# An antibody Fv against pyrimidine/purine nucleoside phosphorylase

The starting design is an antibody Fv modelled against the strands of pyrimidine/purine nucleoside phosphorylase from Aliivibrio salmonicida.

Target sequence: MLTVNSYFDESVKSIGFEQNKNAISVGVMLPGSYTFGTNAAEKMTVVTGSLTIKRSSDADWVTFSSGEFFSVEGSSSFDVNVEIETAYLCEYL

Starting design: VH: EVQLVQSGAEVKKPGSSVKVSCKASGYTFTDYRIHWVRQAPGQGLEWIGEIRTRSGKTNYNQKFKDRATLTVDKSTSTAYMELSSLRSEDTAVYYCARRQESPAGPIGFAIWGQGTLVTVSS VL: DIQMTQSPSSVSASVGDRVTITCKASQGNELYFAWYQQKPGKSPKLLIYALGYLFSGVPSRFSDSGSGTDFTLTISSLQPEDFATYFCQQYDDSSYTFGGGTKVEIK

Backbone model:
Amino acid sequence: MLTVNSYFDESVKSIGFEQNKNAISVGVMLPGSYTFGTNAAEKMTVVTGSLTIKRSSDADWVTFSSGEFFSVEGSSSFDVNVEIETAYLCEYL
Amino acid sequence: EVQLVQSGAEVKKPGSSVKVSCKASGYTFTDYRIHWVRQAPGQGLEWIGEIRTRSGKTNYNQKFKDRATLTVDKSTSTAYMELSSLRSEDTAVYYCARRQESPAGPIGFAIWGQGTLVTVSS
Amino acid sequence: DIQMTQSPSSVSASVGDRVTITCKASQGNELYFAWYQQKPGKSPKLLIYALGYLFSGVPSRFSDSGSGTDFTLTISSLQPEDFATYFCQQYDDSSYTFGGGTKVEIK
């Protein structure tokens, strides 16, 4: 059964699934500002749109567009600014 | 450091109400849901409900829907759980907990308050 | 709502033993499945989340697995600090259900 996740009062939604024992999610963020935490390290790929992020180790905001990806360290957090509706893929590392 | 600090123990009579507080610190309160879980003496954990701290929107365990009320005060970063029409079987430790959010999915209840003992006796 | 049946209710074990605890869900194939440890007088502590992911600071002797409706926590070599009560949990966006708990105690 597919699992649907909702965050930030429905501004971010994802579908979680398992593939070869790996937890994966595909989601959409509406325009807005969000803060996410991590426990395991994660890789995020922008499918369409863009994400402007700042990780704990970042000196400044960095923008990732369609087809680009970034990693977030485990046991960390990062801020996200979203200008337009953006789809993403997220995987544990 | 992220913390949830709860109000002190309470002794209540059957038929009364109790309101337990949970003050958050070390993070942006409106970014995370607050959950409430109880544990009767020597028993397991029982989920009561959750509140989305930005909007105040709630979701309750059906068992408690008619008696539990979850609220927040954003100005003090405090969540509240009120349980009405108390019975002796409501004697328990009541916990608040924060669900951790990640883009890969929710992580579960990573942060817990210290618990509040509510004793219901005549 | 999903119901979680956890067994056994208690287990007596010695340091170094392999301990296995099971939970059965009323509905199968839950990705968002967690295990918690609780010591007397303390709040629960998250051990494992999302079926197989260790929470930060949790020793690698803890693992879990799941297939269909059956979920298992394994402690590969029990340590003195592992004597506690363990709870499974299904946690998705629509409901949150804990198992009844398993007390792991000294034999």

Binder residues are marked VH or VL, and unmarked residues belong to the target. Numbering runs sequentially along each chain, without an antibody scheme.

CDR-H3 reaches into a pocket, placing VH P103 against F36, M44, F78 and C90. The other VH loops meet the stretch from S6 to E10, while VL covers patches around N5, A23 and N39. All structures and binding changes here are computed predictions, unconfirmed by measurement.

## The pocket and its surroundings

Problem: Is there any binding benefit from P to L at VH position 103 with Y to N at VL position 49? The proline sits in the pocket, and the tyrosine hydrogen-bonds to N39 and the A40 backbone.

Solution: None. The pair is a predicted liability. Leucine adds contact with M29 and Y88, but asparagine only grazes N39 and Y92. Losing the proline's rigidity or the tyrosine's bonds could explain the decline.

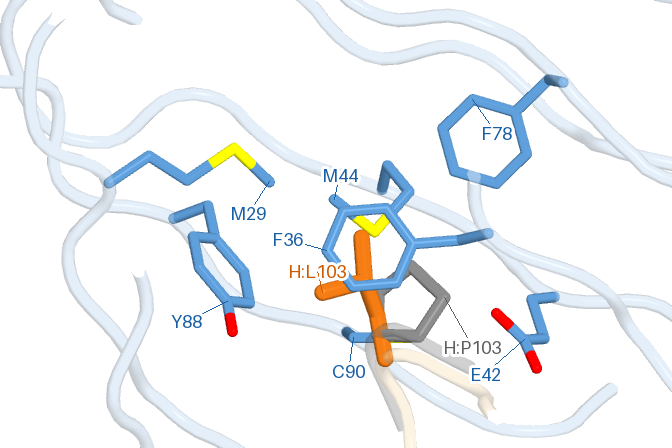
P to L at VH position 103 near F36, M44 and F78, with the old side chain gray, the new one orange and target residues blue. Only one of the repeated predictions is pictured each time, with dashes for its possible hydrogen bonds; the text goes by what most predictions agree on, which may be fewer bonds.

Problem: Does S to R at VH position 102, with D to L at VL position 93, compromise recognition? The serine hydrogen-bonds to E42 and, through its backbone, Y7. The aspartate touches N5 and bonds to the S6 backbone.

Solution: Yes, predicted recognition is severely compromised. The variant cannot be placed reliably, so its contacts are unknown. Arginine may crowd the pocket, and leucine's side chain cannot hydrogen-bond.

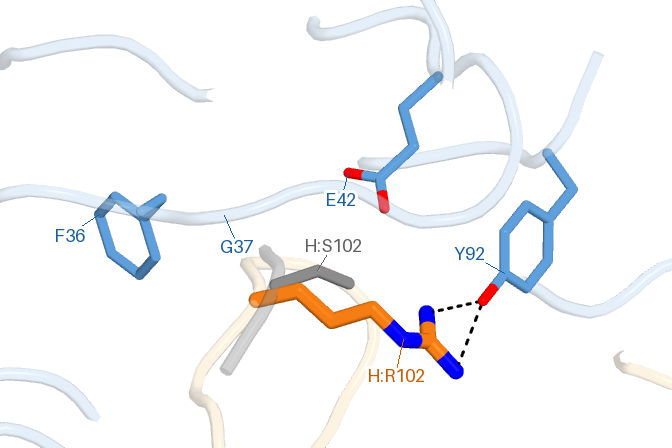
S to R at VH position 102, with F36, G37 and E42.

Problem: Does G to F at VH position 105 damage binding? The glycine just brushes N5, Y7 and Y92.

Solution: It does; modelled binding suffers. The ring reaches G16, A23 and I24, while VH A104 loses E42 and VL L31 loses G16. Its bulk probably displaces these neighbours.

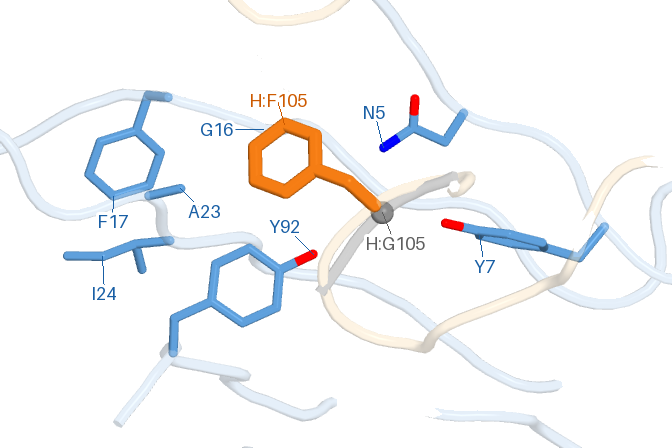
G to F at VH position 105, with G16, A23 and I24.

Problem: Would the Fv bind better or worse after D to M at VH position 31? This CDR-H1 aspartate rests against F8.

Solution: Slightly better, by prediction, and the variant becomes the current lead. Methionine also lies against F8, whose ring probably suits a nonpolar partner better than a carboxylate.

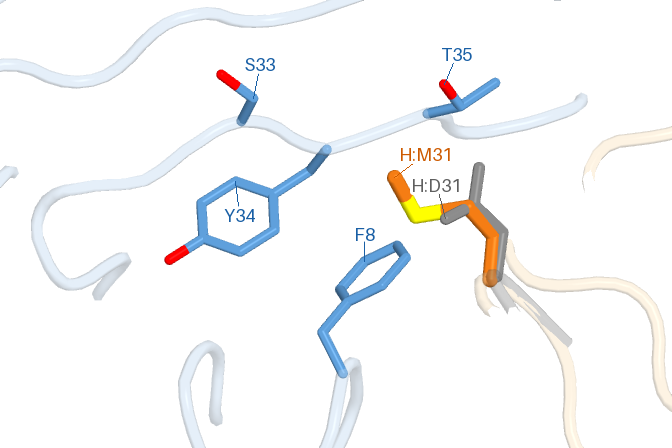
D to M at VH position 31, with F8, Y34 and T35.

Problem: Can I order P to I at VH position 103 with S to Y at VL position 56 without losing binding? The proline occupies the pocket, and the serine's backbone bonds to N39.

Solution: No, binding is expected to drop. Isoleucine adds M29, and tyrosine keeps the N39 bond while touching S75, but VH A104 loses its bond to E42. A branched residue may distort the loop tip, though neither substitution is tested alone.

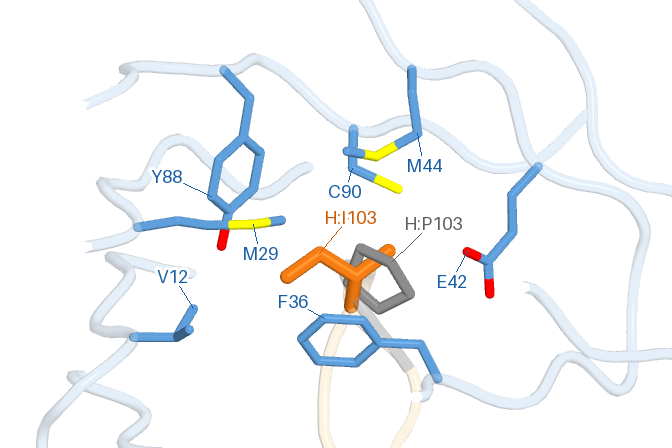
P to I at VH position 103, with M29, F36 and M44.

## The loop at F8 and the strands facing CDR-L1

Problem: Does R to K at VH position 52 compromise binding relative to the current lead? The arginine touches D9 and forms a salt bridge with E10.

Solution: No, predicted binding roughly matches the lead, which stays. Lysine gives up the D9 contact but keeps the salt bridge, suggesting that either positive side chain serves.

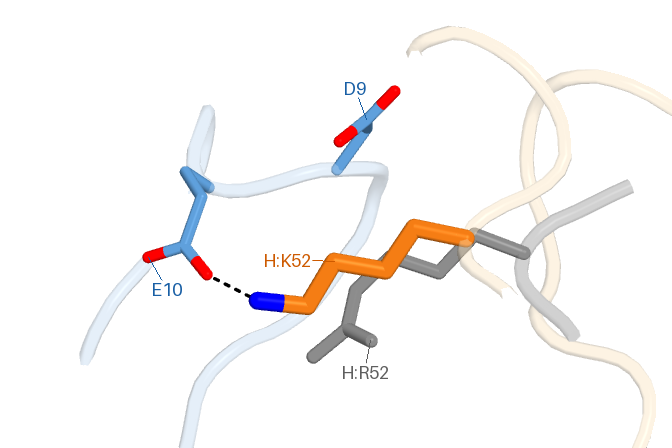
R to K at VH position 52, with D9 and E10.

Problem: Is there any benefit from M back to D at VH position 31 with Y to R at VL position 32? The methionine touches F8. The tyrosine lies against T3, N5 and G16 and bonds to N5.

Solution: No predicted benefit and no harm, so neither is kept. Aspartate bonds to T35, and arginine retains T3 and the N5 bond. New contacts from VL N29 to M1 and T3 may offset losses at E10 and E42.

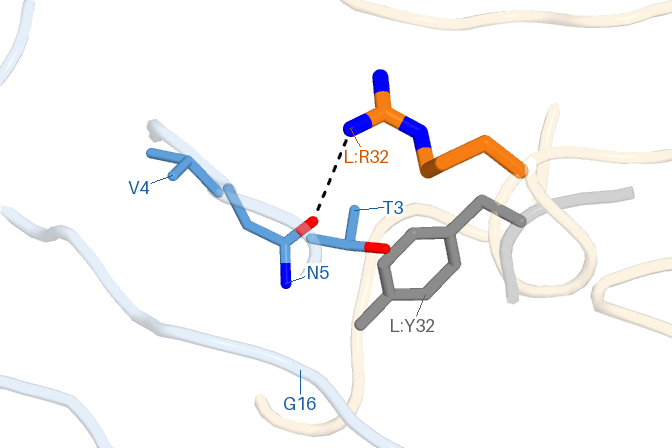
Y to R at VL position 32, with T3, N5 and G16.

Problem: Does L to F at VL position 31 compromise recognition? The leucine nestles against G16, F17 and A23.

Solution: Yes, computed recognition is compromised. Phenylalanine touches the same residues, and VH A104 loses its bond to E42. The larger ring may shift the fit without reaching a new partner.

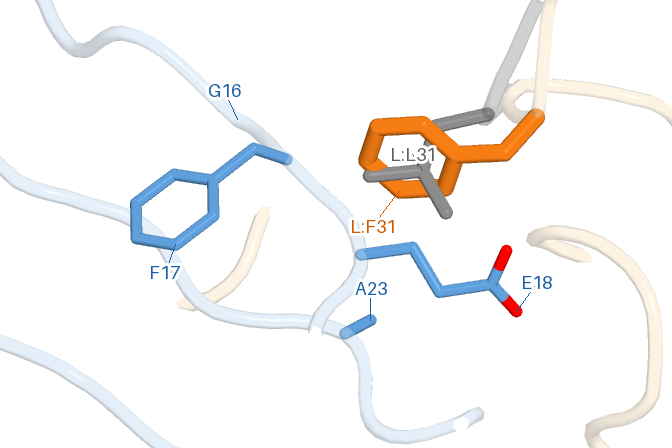
L to F at VL position 31, with G16, F17 and A23.

## Along CDR-H3 and out to the rim

Problem: Does P to R at VH position 103 damage binding? The proline is surrounded by F36, M44, F78, Y88 and C90.

Solution: It does; predicted binding suffers badly, and no dependable bound structure emerges. Burying a long, charged side chain among these largely nonpolar residues is probably costly.

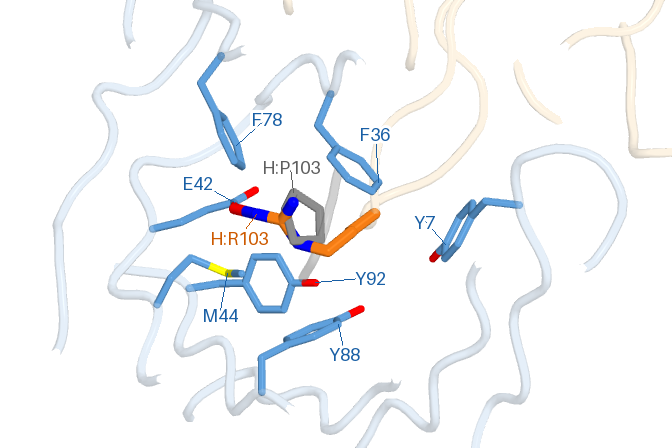
P to R at VH position 103, with F36, M44, F78 and Y88.

Problem: Would binding be better or worse after Q to M at VH position 100? The glutamine scarcely reaches G37 and T38.

Solution: Better, in the model, making this the current lead. Methionine settles onto both residues, and VH M31 gains Y34 and T35. A flexible nonpolar chain probably lies along this strand more readily than a water-loving amide.

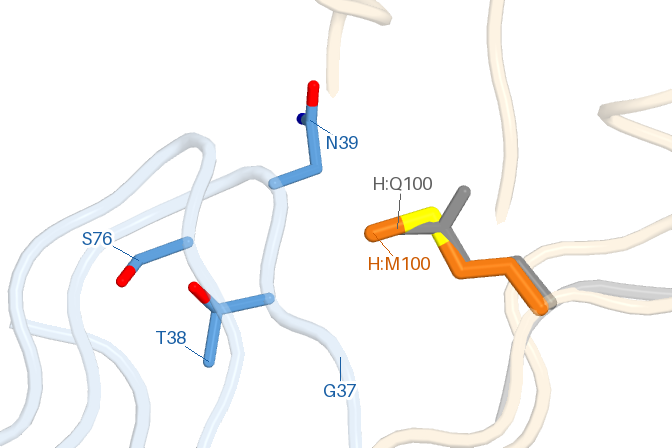
Q to M at VH position 100, with G37 and T38.

Problem: Can I order E to P at VL position 30 without losing binding? The glutamate has no consistent target contact.

Solution: Yes, predicted binding holds steady, and the lead is unchanged. Proline finds no steady partner either, and gains and losses elsewhere appear to cancel.

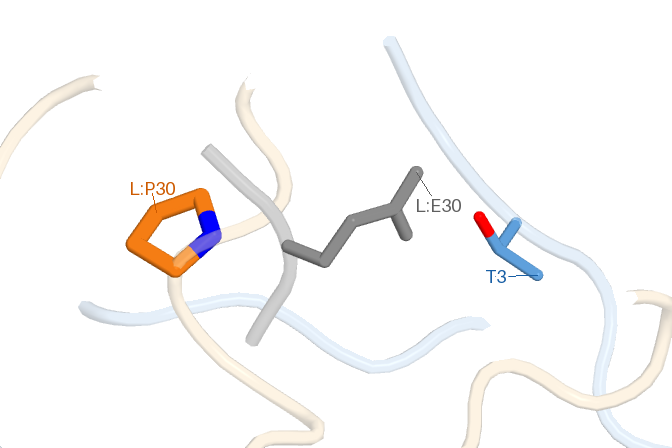
E to P at VL position 30, with T3.

Problem: Does A to L at VH position 104, with E to P at VL position 30, compromise binding relative to the current lead? The alanine touches Y92, and the glutamate has no steady partner.

Solution: Yes, slightly, by prediction. Leucine spreads across A23, I24, E42 and C90 through Y92, while proline stays clear. VL loses some contact with F17 and T3, but the contacts do not clearly explain the decline.

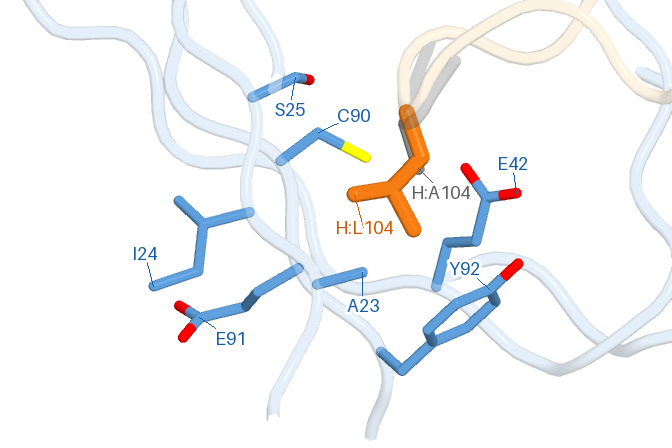
A to L at VH position 104, with A23, E42 and Y92.

Problem: Is there any benefit from R to Y at VH position 54? This CDR-H2 arginine only skims D9.

Solution: Neither benefit nor harm is predicted, so arginine stays. Tyrosine leans on D9, while VL D93 loses its bond to S6. Packing at this edge may be worth little.

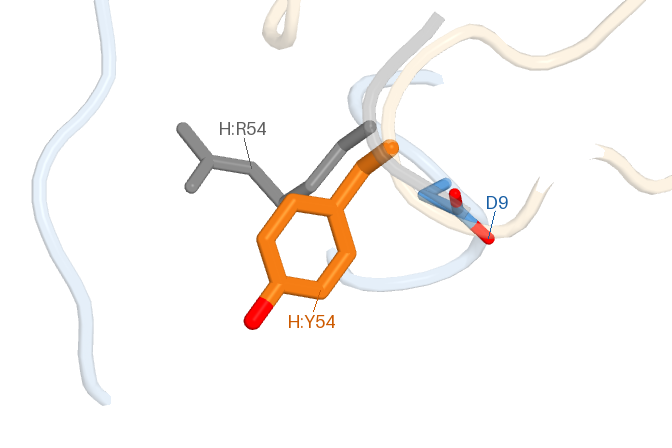
R to Y at VH position 54, with D9.

Problem: Do S to T at VH position 102 and A to L at VH position 104 compromise recognition? The serine bonds to Y7 and E42, and the alanine touches Y92.

Solution: No, predicted recognition improves slightly, and both enter the current lead. Threonine keeps those bonds and adds G37, while leucine covers A23 through S25 and C90 through Y92. Threonine's extra methyl may help seat the loop for leucine, but their shares cannot be separated.

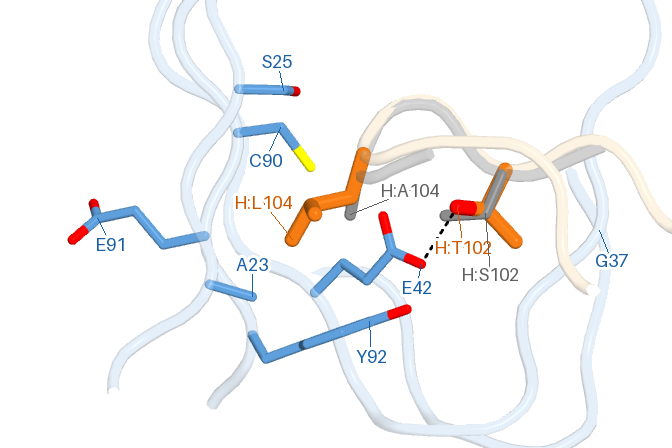
S to T at VH position 102 and A to L at VH position 104, with G37, E42 and Y92.

## The VL face and the neighbouring VH loops

Problem: Do E to P at VL position 30 and Y to N at VL position 32 damage binding? The glutamate now sits near the similarly charged E18. The tyrosine touches T3 and bonds to N5 and the G16 backbone.

Solution: They don't; computed binding improves slightly, and the pair joins the current lead. Proline grazes E18, and asparagine keeps T3 and the N5 bond. Relief of repulsion may contribute, although proline alone makes no difference in an earlier lead.

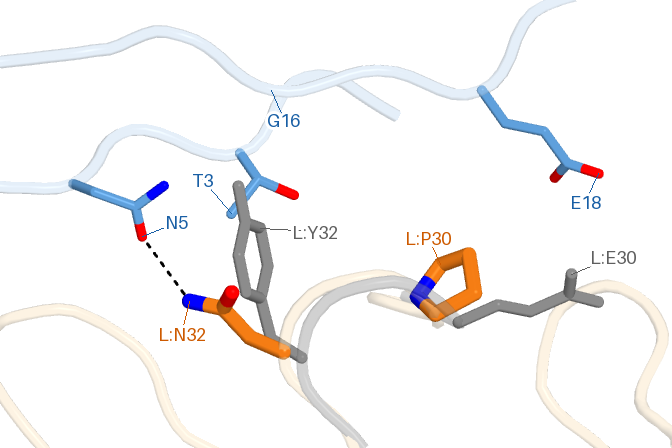
E to P at VL position 30 and Y to N at VL position 32, with T3, N5 and E18.

Problem: Would binding be better or worse after N to S at VL position 29? The asparagine touches and hydrogen-bonds to T3.

Solution: Neither, it is expected to be similar, and asparagine stays. Serine only brushes M1, T3 and G16, suggesting that the T3 bond adds little.

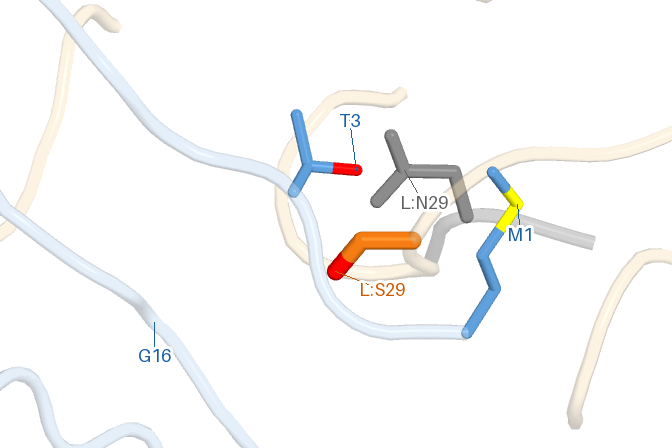
N to S at VL position 29, with M1, T3 and G16.

Problem: Can I order R to K at VH position 54 with L back to A at VH position 104 without losing binding? The arginine grazes F8 and D9, while the leucine spans the strands bearing A23 and Y92.

Solution: No, predicted binding drops. Lysine hardly reaches D9, and alanine's packing shrinks to C90 and Y92. Lost leucine packing seems the likelier cause, though it is not isolated.

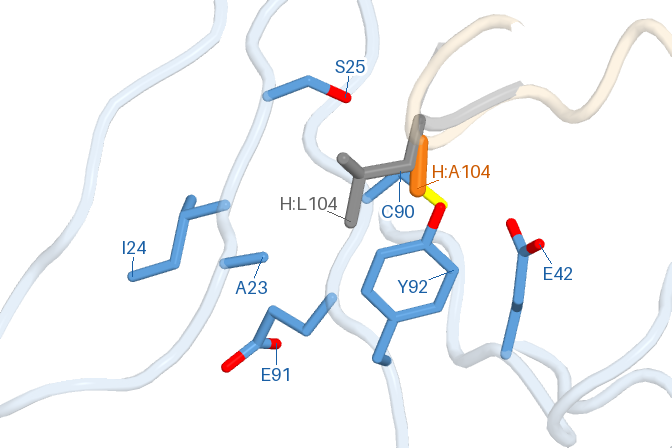
L to A at VH position 104, with A23, C90 and Y92.

Problem: Does G to L at VH position 105, with Q to M at VL position 27, compromise binding relative to the current lead? The glycine's backbone bonds to Y7, and the glutamine has no regular partner.

Solution: No, modelled binding is about equal, and neither is kept. Leucine preserves the Y7 bond and methionine reaches M1, but VH M100 leaves G37 and T38. These shifts may balance.

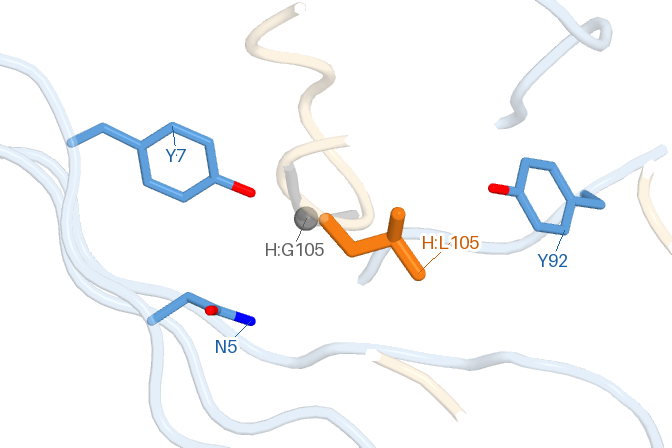
G to L at VH position 105, with N5, Y7 and Y92.

Problem: Is there any benefit from Y to S at VL position 49? This framework tyrosine lies against N39 and Y92 and bonds to N39 and the A40 backbone.

Solution: No benefit and no harm are predicted, so tyrosine stays. Serine keeps a bond to N39, and VH I107 now touches that residue, perhaps compensating for the missing ring.

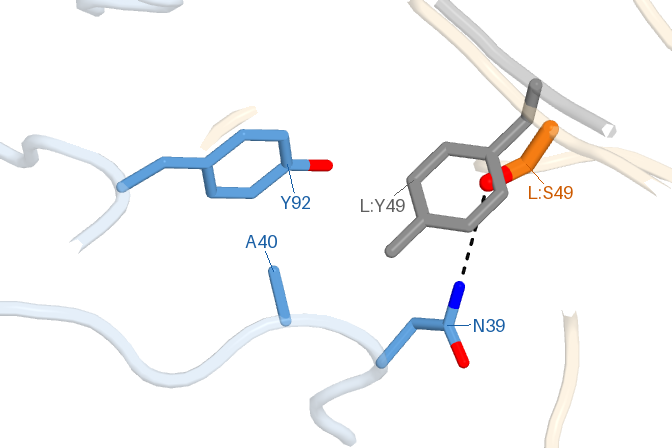
Y to S at VL position 49, with N39, A40 and Y92.

## The whole interface

The best design carries VH M31, VH M100, VH T102, VH L104, VL P30 and VL N32. It is predicted to bind far better than the start, with a confidently modelled interface.

Final design: VH: EVQLVQSGAEVKKPGSSVKVSCKASGYTFTMYRIHWVRQAPGQGLEWIGEIRTRSGKTNYNQKFKDRATLTVDKSTSTAYMELSSLRSEDTAVYYCARRMETPLGPIGFAIWGQGTLVTVSS VL: DIQMTQSPSSVSASVGDRVTITCKASQGNPLNFAWYQQKPGKSPKLLIYALGYLFSGVPSRFSDSGSGTDFTLTISSLQPEDFATYFCQQYDDSSYTFGGGTKVEIK

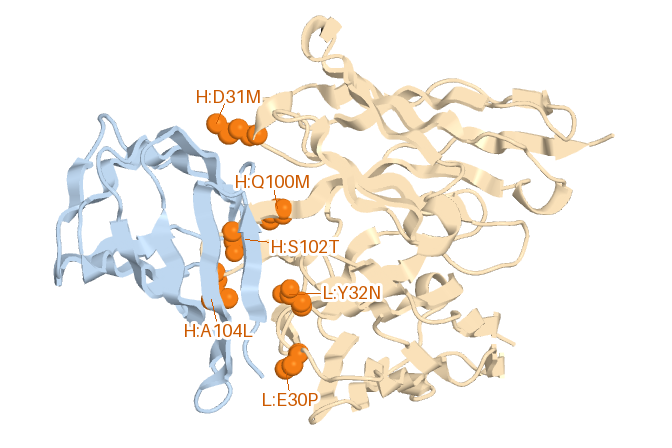
The final complex, with the target pale blue, the binder pale orange and side chains that differ from the start as orange spheres.

What does this target want from a binder? The predictions favor an interface built on CDR-H3, with proline at VH 103 in the nonpolar pocket and a small hydroxyl side chain at VH 102 bonding to E42. Leucine at VH 104 is favored in the company of VH T102. Methionines at VH 31 and VH 100 add flexible packing against F8 and the strand from Y34 to T38.

Around that core, the predictions favor leucine at VL 31 and the pairing of VL P30 with VL N32, which keeps a bond to N5. Either arginine or lysine at VH 52 can face E10, and VH 54, VL 29 and VL 49 each tolerate a lone substitution.

The predictions argue against arginine at VH 103 and phenylalanine at VH 105 or VL 31. Paired variants also cast doubt on leucine or isoleucine at VH 103, and strongly on VH R102 with VL L93. Extra bulk appears useful only where it leaves the neighbouring residues well seated.